# Side-chain choices in a nanobody against a Cupriavidus co-chaperone

A helical surface that mixes nonpolar and charged side chains poses a chemical problem: a binder must exclude water from the former without leaving the latter buried and unpaired. Here that surface belonged to an EscE/YscE/SsaE family type III secretion system needle protein co-chaperone from Cupriavidus.

Target sequence: MEPTSSNTPPPALYGTEIECRLAEDSDGALRKQLRAELARARRSIDAQLRAPQTPEAFVRLTAMRELCLAGTRTVDKVWRRLAAQRA

Starting nanobody: EVQLVESGGGVVQPGGSLRLSCAASGFAFRLAAMYWYRQAAGIERELIASITVRGTIHYVDSVKGRFTISRDNSENTMYLQMNSLRAEDTGLYYCTAARFILGRGRLGFGLYWGQGTLVTVSS

In silico complex, binder last:
Amino acid sequence: MEPTSSNTPPPALYGTEIECRLAEDSDGALRKQLRAELARARRSIDAQLRAPQTPEAFVRLTAMRELCLAGTRTVDKVWRRLAAQRA
Amino acid sequence: EVQLVESGGGVVQPGGSLRLSCAASGFAFRLAAMYWYRQAAGIERELIASITVRGTIHYVDSVKGRFTISRDNSENTMYLQMNSLRAEDTGLYYCTAARFILGRGRLGFGLYWGQGTLVTVSS
């Protein structure tokens, strides 16, 4: 995937797409994969934050770290809702 | 389609105030980190303020205490209240949204930019 930096609409995950894929995730494999990718991204960000950063980079990295945490909570929330519906 | 539309720019005298808005559509606004950038003539675009998905706010020193960023997730809109404006604040103000993108089973990071709204501070 090319780094997105312009107003060209990228292929985007709009809640509904991840919900559709999570609805097919009866054994939780996709949930685990997404959580692992988010955790890896967070650890990479934490490692970068241990080094000196420009003020702009610090702000961007901090916001990306919060996105990782919010993404994990969203994946868990959606998965639990869909699992309850399958039960 | 993702759209970010800035508004509220204009001409004001030094010491004046403006409130910029950034209306978002085509994505889950509540799951995006939002930024304000500005670009003065002959200078590279600079980040001036940001607000994260959890509401954590950062400002660059040159605007701290004068500008206030906020977001209203129910209206899919971010704001920048600009007080005590100075000639050095003149420029084109852009909003930016950052969010995760899922492609081919992998997470990526996407940035969207608005077209900008012009702020001119002059006597």
């Amino acid at each position: 995937m090319e780094p997105t930096s312009s107003n060209t609409p990228p292929p985007a995950l709009y809640g509904t797409e991840i919900e559709c894929r999570l609805a097919e995730d009866s054994d939780g494999a996709l949930r685990k994969q997404l959580r692992a990718e988010l955790a890896r991204a967070r650890r990479s960000i934490d490692a970068q934050l241990r080094a000196p950063q420009t003020p702009e980079a610090f702000v961007r990295l901090t916001a990306m770290r919060e996105l990782c945490l919010a993404g994990t909570r969203t994946v868990d929330k959606v998965w639990r809702r869909l699992a309850a519906q399958r039960a | 389609e993702v759209q970010l539309v800035e508004s509220g720019g204009g001409v004001v005298q030094p010491g004046g105030s403006l409130r910029l808005s950034c209306a978002a559509s085509g994505f889950a606004f509540r799951l995006a980190a939002m930024y304000w950038y500005r670009q003065a003539a002959g200078i590279e675009r600079e980040l001036i303020a940001s607000i994260t998905v959890r509401g954590t706010i950062h400002y660059v020193d040159s605007v701290k205490g004068r500008f206030t960023i906020s977001r209203d997730n129910s209206e899919n809109t971010m704001y920048l209240q600009m007080n005590s404006l100075r000639a050095e604040d003149t420029g084109l103000y852009y909003c930016t949204a950052a969010r995760f993108i899922l492609g081919r089973g992998r997470l990526g990071f996407g940035l969207y930019w608005g077209q900008g709204t012009l702020v001119t501070v002059s006597s």

All structures and effects on binding were computed, and none was measured experimentally. Each variant was made from the current lead, the best design up to that point. Residues are numbered sequentially along each chain, not by an antibody scheme.

(1) Arg106→Lys, in the nanobody's CDR3 loop, left predicted binding unchanged. The mutation conserved the positive charge, and neither version could be placed reliably on the target, so there were no contacts to compare. The starting design remained the current lead.

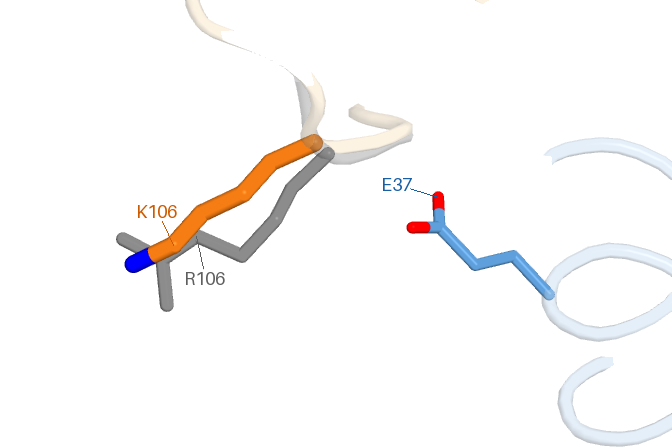
Arg106→Lys is shown near target Glu37, with the old side chain in gray, the new one in orange and target residues in blue. Throughout, dashed lines are the polar contacts of just the one model drawn; the description keeps to bonds found in a majority of the models.

(2) Ala98→Val with Leu107→Val, both in CDR3, improved predicted binding. A defined pose emerged, with Val98 against target Leu67 and Val107 against target Glu37 and Leu38. Compact nonpolar branches plausibly suited these helical surfaces, although the two contributions could not be separated. This variant became the current lead.

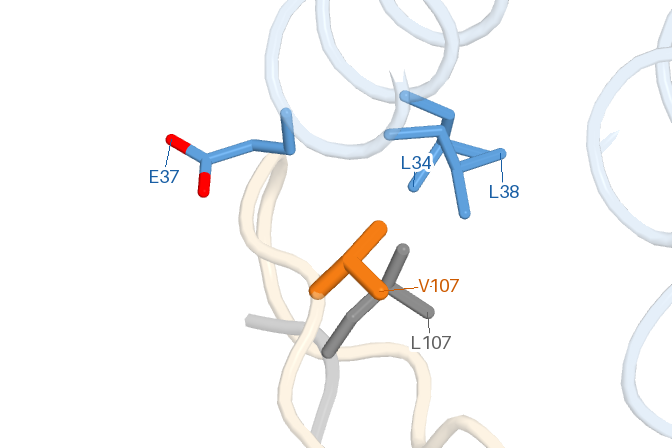
Leu107→Val is shown with target Leu34, Glu37 and Leu38.

(3) Leu31→Ile in CDR1 and His58→Leu in CDR2 gave a far poorer predicted binder. Leu31 had rested on target Thr74 and His58 on target Val59, but the variant had no dependable pose. Either the altered branching or the lost imidazole ring may have been responsible, and neither mutation was kept.

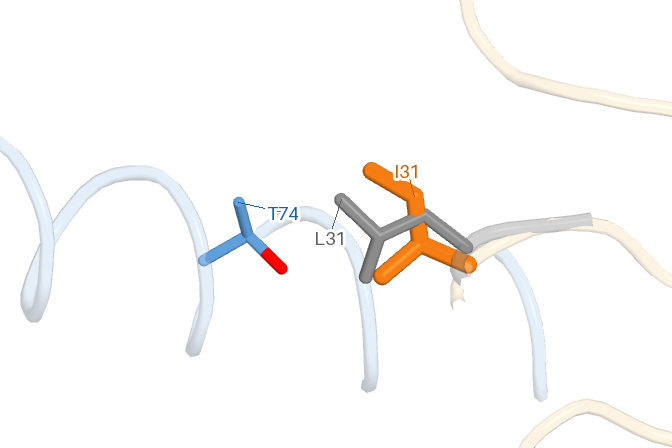
Leu31→Ile is shown with target Thr74, the old binder laid onto the new pose.

(4) Ser50→Tyr in CDR2 reduced predicted binding and was set aside. The small serine had only grazed target Val59, and with tyrosine the nanobody's placement became uncertain. There was probably too little room for an aromatic ring.

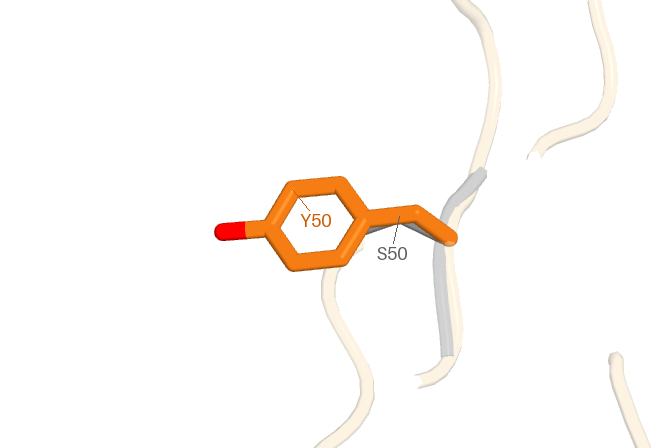
Ser50→Tyr is shown with the old binder laid onto the new pose and no target residue close enough to draw.

(5) The CDR3 variant carrying Gly105→Leu and Val107→Met was expected to be a weaker binder. Gly105 had lightly touched target Leu30, Gln33 and Glu37, whereas leucine found no consistent partner, and the pose shifted. Met107 met target Glu37 and Leu38, as valine had. Added bulk or the loss of glycine's flexibility may have disturbed the loop, and the current lead stood.

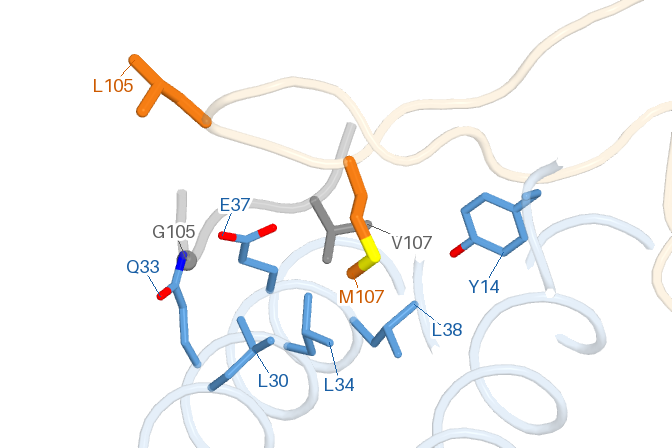
Val107→Met and Gly105→Leu are shown with target Tyr14, Leu30, Gln33, Leu34, Glu37 and Leu38.

(6) With Phe100→Leu in CDR3, predicted binding was greatly improved. Phenylalanine had contacted target Ile18, Leu67 and Gly71, while leucine lay among Tyr14, Leu38 and Leu67. Binder Leu102 lost its contact with target Ile18, but CDR1 engaged the target's N-terminal loop, placing Ala28 on Leu13 and Leu31 on Leu13 and Tyr14. The smaller, still hydrophobic side chain apparently let the surrounding loops settle more favorably. The mutation was carried forward.

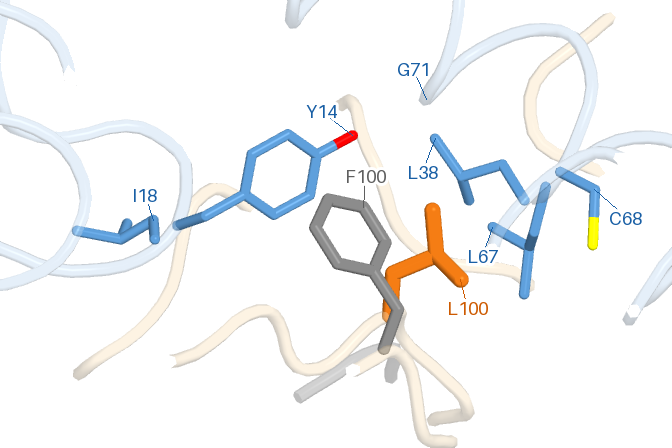
Phe100→Leu is shown with target Tyr14, Ile18, Leu38, Leu67, Cys68 and Gly71.

(7) Arg30→Met in CDR1 and Phe109→Ile in CDR3 sharply reduced predicted binding. Phe109 had covered target Met64, Leu67 and Cys68, of which isoleucine reached only Met64. Met30 lacked the arginine's slight contact with target Leu13, and binder Leu100 parted from target Tyr14. Lost nonpolar packing probably outweighed a new hydrogen bond from binder Thr56 to target Glu66. Both mutations were dropped.

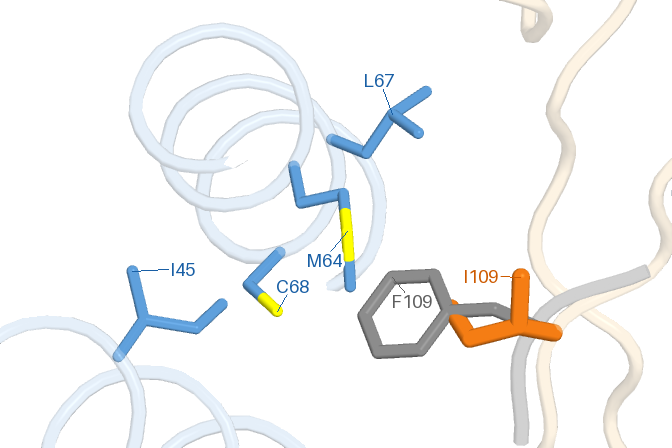
Phe109→Ile is shown with target Ile45, Met64, Leu67 and Cys68.

(8) Combining Leu102→Ile and Phe109→Met in CDR3 produced a poorer predicted binder. Residue 102 moved from target Tyr14 to Ile18 and Leu34, while Met109 held target Met64 and Leu67 but not Cys68. Binder Ala28 and Leu31 both lost target Leu13. Thinner coverage of either the loop or the helix could explain the decline, and the pair was not retained.

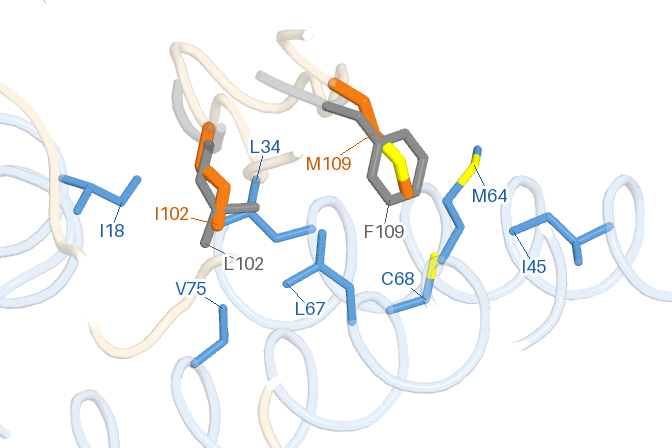
Phe109→Met and Leu102→Ile are shown with target residues including Ile18, Leu34, Met64, Leu67 and Cys68.

(9) Val53→Ile in CDR2 made no appreciable difference to predicted binding and was not adopted. Both side chains lay against target Glu66 and Leu67, so the extra carbon reached no new partner. The backbone hydrogen bond from binder Arg54 to Glu66 disappeared without an evident net cost.

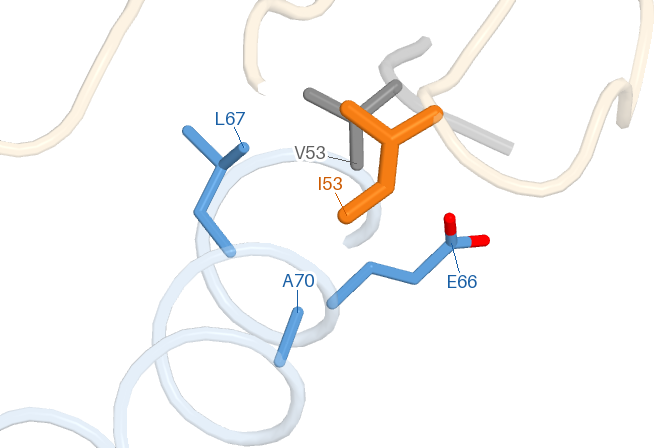
Val53→Ile is shown with target Glu66, Leu67 and Ala70.

(10) After Tyr35→His in CDR1, predicted binding was essentially unchanged. Tyrosine had leaned on target Arg60, whereas the smaller histidine just brushed target Ala63. A hydrogen bond gained between binder Thr56 and target Glu66 may have compensated. The current lead kept its tyrosine.

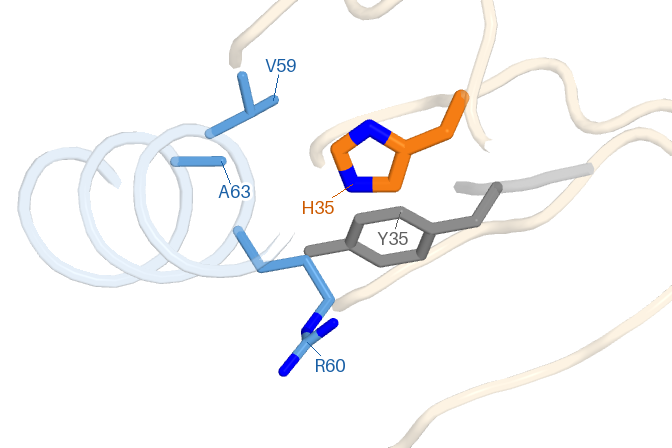
Tyr35→His is shown with target Val59, Arg60 and Ala63.

(11) Leu31→Phe in CDR1 with Arg104→Val in CDR3 reduced predicted binding. Valine preserved contact with target Arg21 while removing a close pairing of positive charges, ordinarily a favorable change. However, Phe31 retained target Leu13 without Tyr14, and binder Arg54 lost its backbone hydrogen bond to target Glu66. These losses may have masked any electrostatic relief, and the variant was set aside.

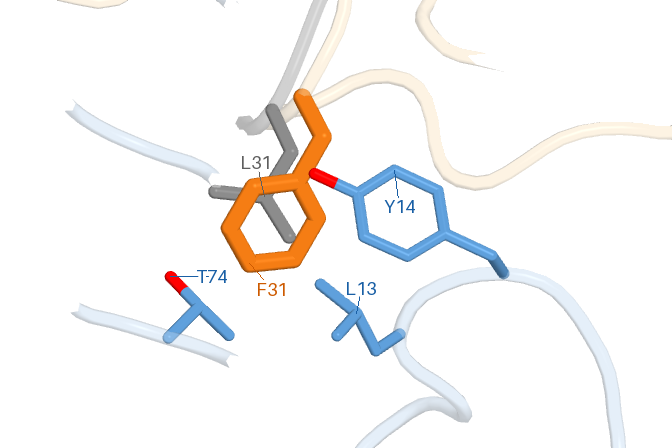
Leu31→Phe is shown with target Leu13, Tyr14 and Thr74.

(12) Leu100→Lys yielded a far poorer predicted binder, and leucine was retained. Leucine had been surrounded by target Tyr14, Leu38 and Leu67, but with lysine no reliable complex was modelled. The likely cause was the cost of burying a charge among largely nonpolar neighbors.

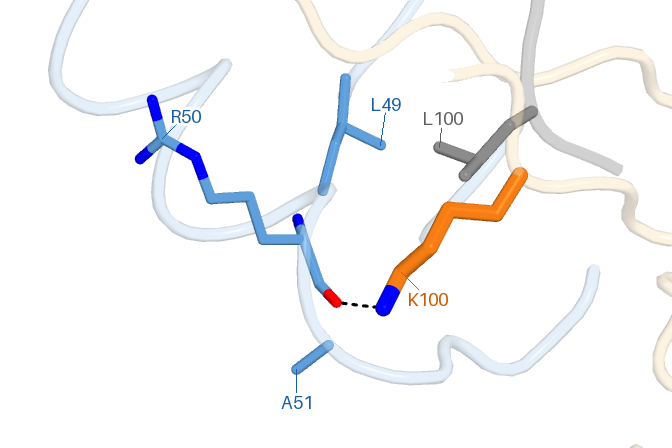
Leu100→Lys is shown with target Leu49, Arg50 and Ala51, the old binder laid onto the new pose.

(13) With Leu31→Tyr alone, the nanobody was expected to be a weaker binder. Tyrosine met target Thr74 in place of Leu13 and Tyr14, suggesting that a large ring fitted the target loop less well than leucine. The current lead was unaltered.

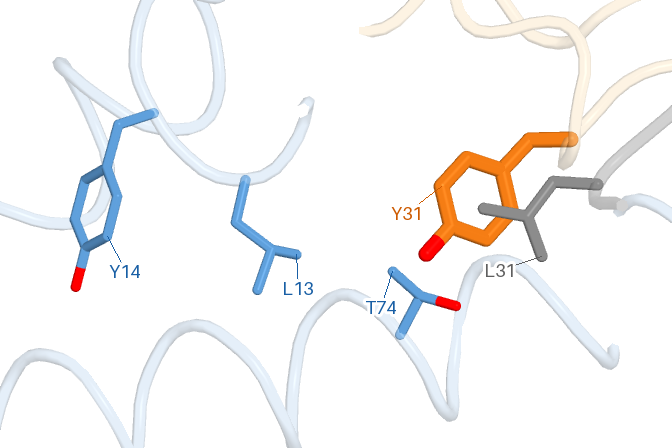
Leu31→Tyr is shown with target Leu13, Tyr14 and Thr74.

(14) Ala32→Phe in CDR1 and Val98→Glu in CDR3 gave a better predicted binder. Glu98 kept valine's contact with target Leu67, added Met64 and formed a salt bridge with Arg60. Phe32, like alanine, only skimmed Leu67, and binder Leu100 lost contact with that residue. In CDR1, Phe27 settled against target Ala12 and Tyr14, and Ala28 made a backbone-to-backbone hydrogen bond with Ala12. Glutamate plausibly suited this border between nonpolar and charged surface, but neither mutation was tested alone. Both were carried forward.

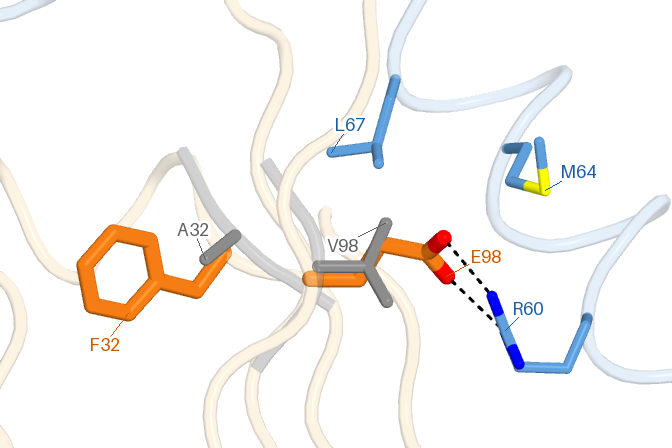
Val98→Glu and Ala32→Phe are shown with target Arg60, Met64 and Leu67.

(15) Leu100→Phe together with Phe109→Leu greatly reduced predicted binding. Leu100 had contacted target Tyr14 and Leu38, and Phe109 target Met64, Leu67 and Cys68, but the exchange left no well-defined pose. Because composition was unchanged, the placement of the ring evidently mattered more than total hydrophobicity. The exchange was rejected.

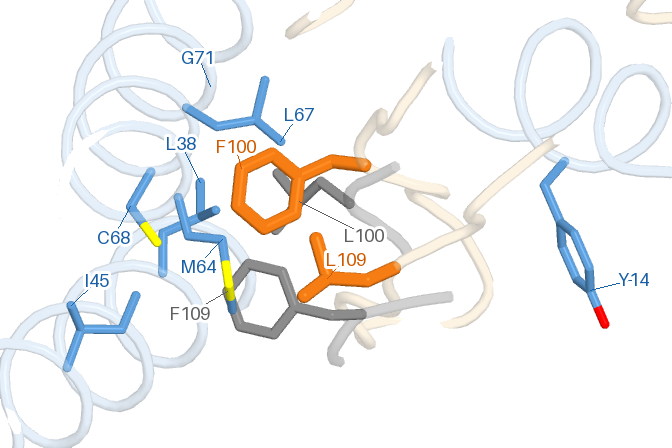
Leu100→Phe and Phe109→Leu are shown with target residues including Tyr14, Leu38, Met64, Leu67 and Cys68.

(16) The variant with Gly105→His and Val107→Trp was expected to be a much weaker binder and was discarded. Histidine lost glycine's light contacts with target Arg21, Leu30, Gln33, Leu34 and Glu37. Residue 107 moved from target Glu37 and Leu38 to Ala41, Ser44 and Ile45. Binder Leu102 gained Leu38, but the Phe27 contacts and the Ala28 hydrogen bond vanished. Bulk in CDR3 thus seemed to unsettle CDR1 as well.

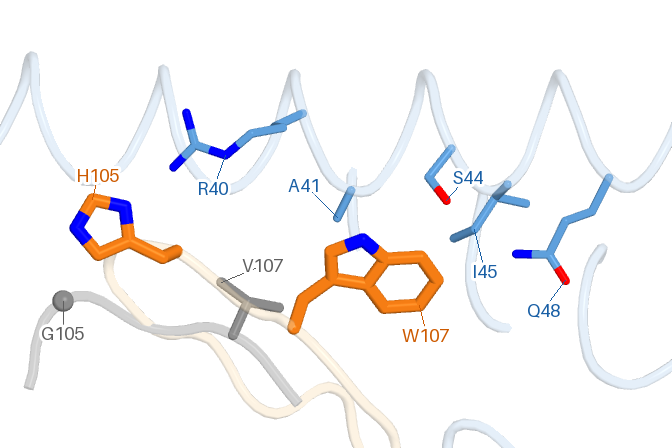
Val107→Trp and Gly105→His are shown with target Arg40, Ala41, Ser44, Ile45 and Gln48, the old binder laid onto the new pose.

(17) Leu31→Phe, paired with Thr52→Ser in CDR2, reduced predicted binding. Phe31 kept target Leu13 but traded Tyr14 for Thr74. Serine preserved the hydrogen bond to target Glu66 but, lacking threonine's methyl group, no longer packed against Ala63 and Glu66. Added contacts from binder Val53 to target Leu67, and from binder Leu100 to Leu67 and Cys68, apparently did not compensate. Neither mutation was kept.

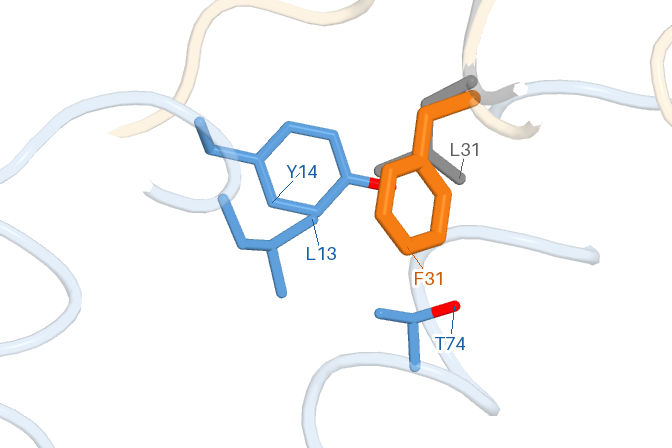
Leu31→Phe is shown beside target Leu13, Tyr14 and Thr74.

(18) Ser50→Phe made the nanobody a far poorer predicted binder. The ring pressed against target Val59, which serine had scarcely reached, and the pose shifted. Binder Leu100 gained target Leu67 and binder Leu102 gained target Leu38, but Phe27 lost target Ala12, and Ala28 lost both its hydrogen bond and its contact with target Leu13. As with tyrosine, the ring was probably too large for this position, and it was not adopted.

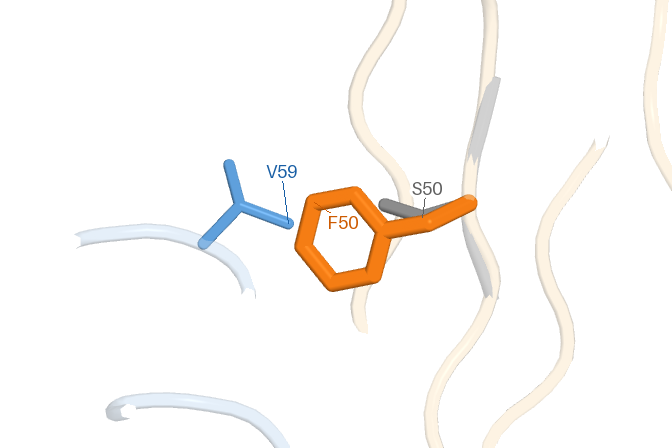
Ser50→Phe is shown with target Val59, the old binder laid onto the new pose.

The best design overall was variant 14, which differed from the start by Ala32→Phe, Ala98→Glu, Phe100→Leu and Leu107→Val. It was a far better predicted binder than the starting nanobody, and its interface was modelled with confidence.

Final sequence: EVQLVESGGGVVQPGGSLRLSCAASGFAFRLFAMYWYRQAAGIERELIASITVRGTIHYVDSVKGRFTISRDNSENTMYLQMNSLRAEDTGLYYCTAERLILGRGRVGFGLYWGQGTLVTVSS

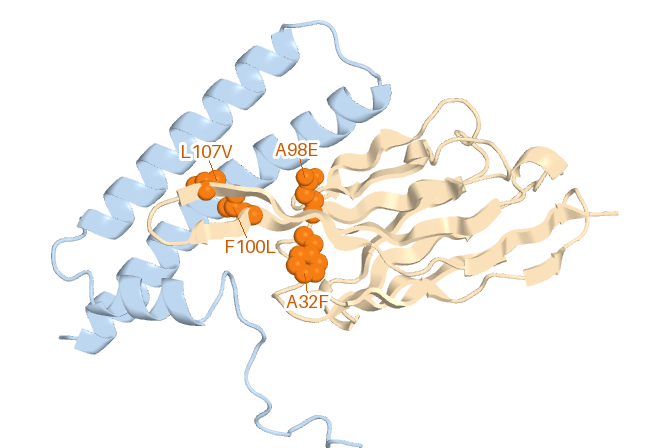
The whole final complex is shown with the target in pale blue, the binder in pale orange and the side chains that differ from the start as orange spheres.

For this target, the predictions favored a closely fitted hydrophobic center in CDR3: Leu100 against target Tyr14 and Leu38, a compact Val107 against Glu37 and Leu38, and the ring of Phe109 across Met64, Leu67 and Cys68. Polar partners bordered it, with binder Glu98 paired to target Arg60, binder Tyr37 hydrogen-bonded to target Glu56, and CDR2 residues Thr52, Arg54 and Thr56 hydrogen-bonded to target Glu66. In CDR1, the nonpolar Phe27, Ala28 and Leu31 held the target loop from Ala12 to Tyr14.

The predictions disfavored phenylalanine or lysine at binder position 100 and aromatic rings at 50 and 31. Less certainly, because these positions changed only in pairs, they argued for keeping glutamate at 98 and against enlarging 105 and 107 or removing the ring at 109. Overall, they favored side chains that filled their own sites while leaving CDR1 seated on the target loop.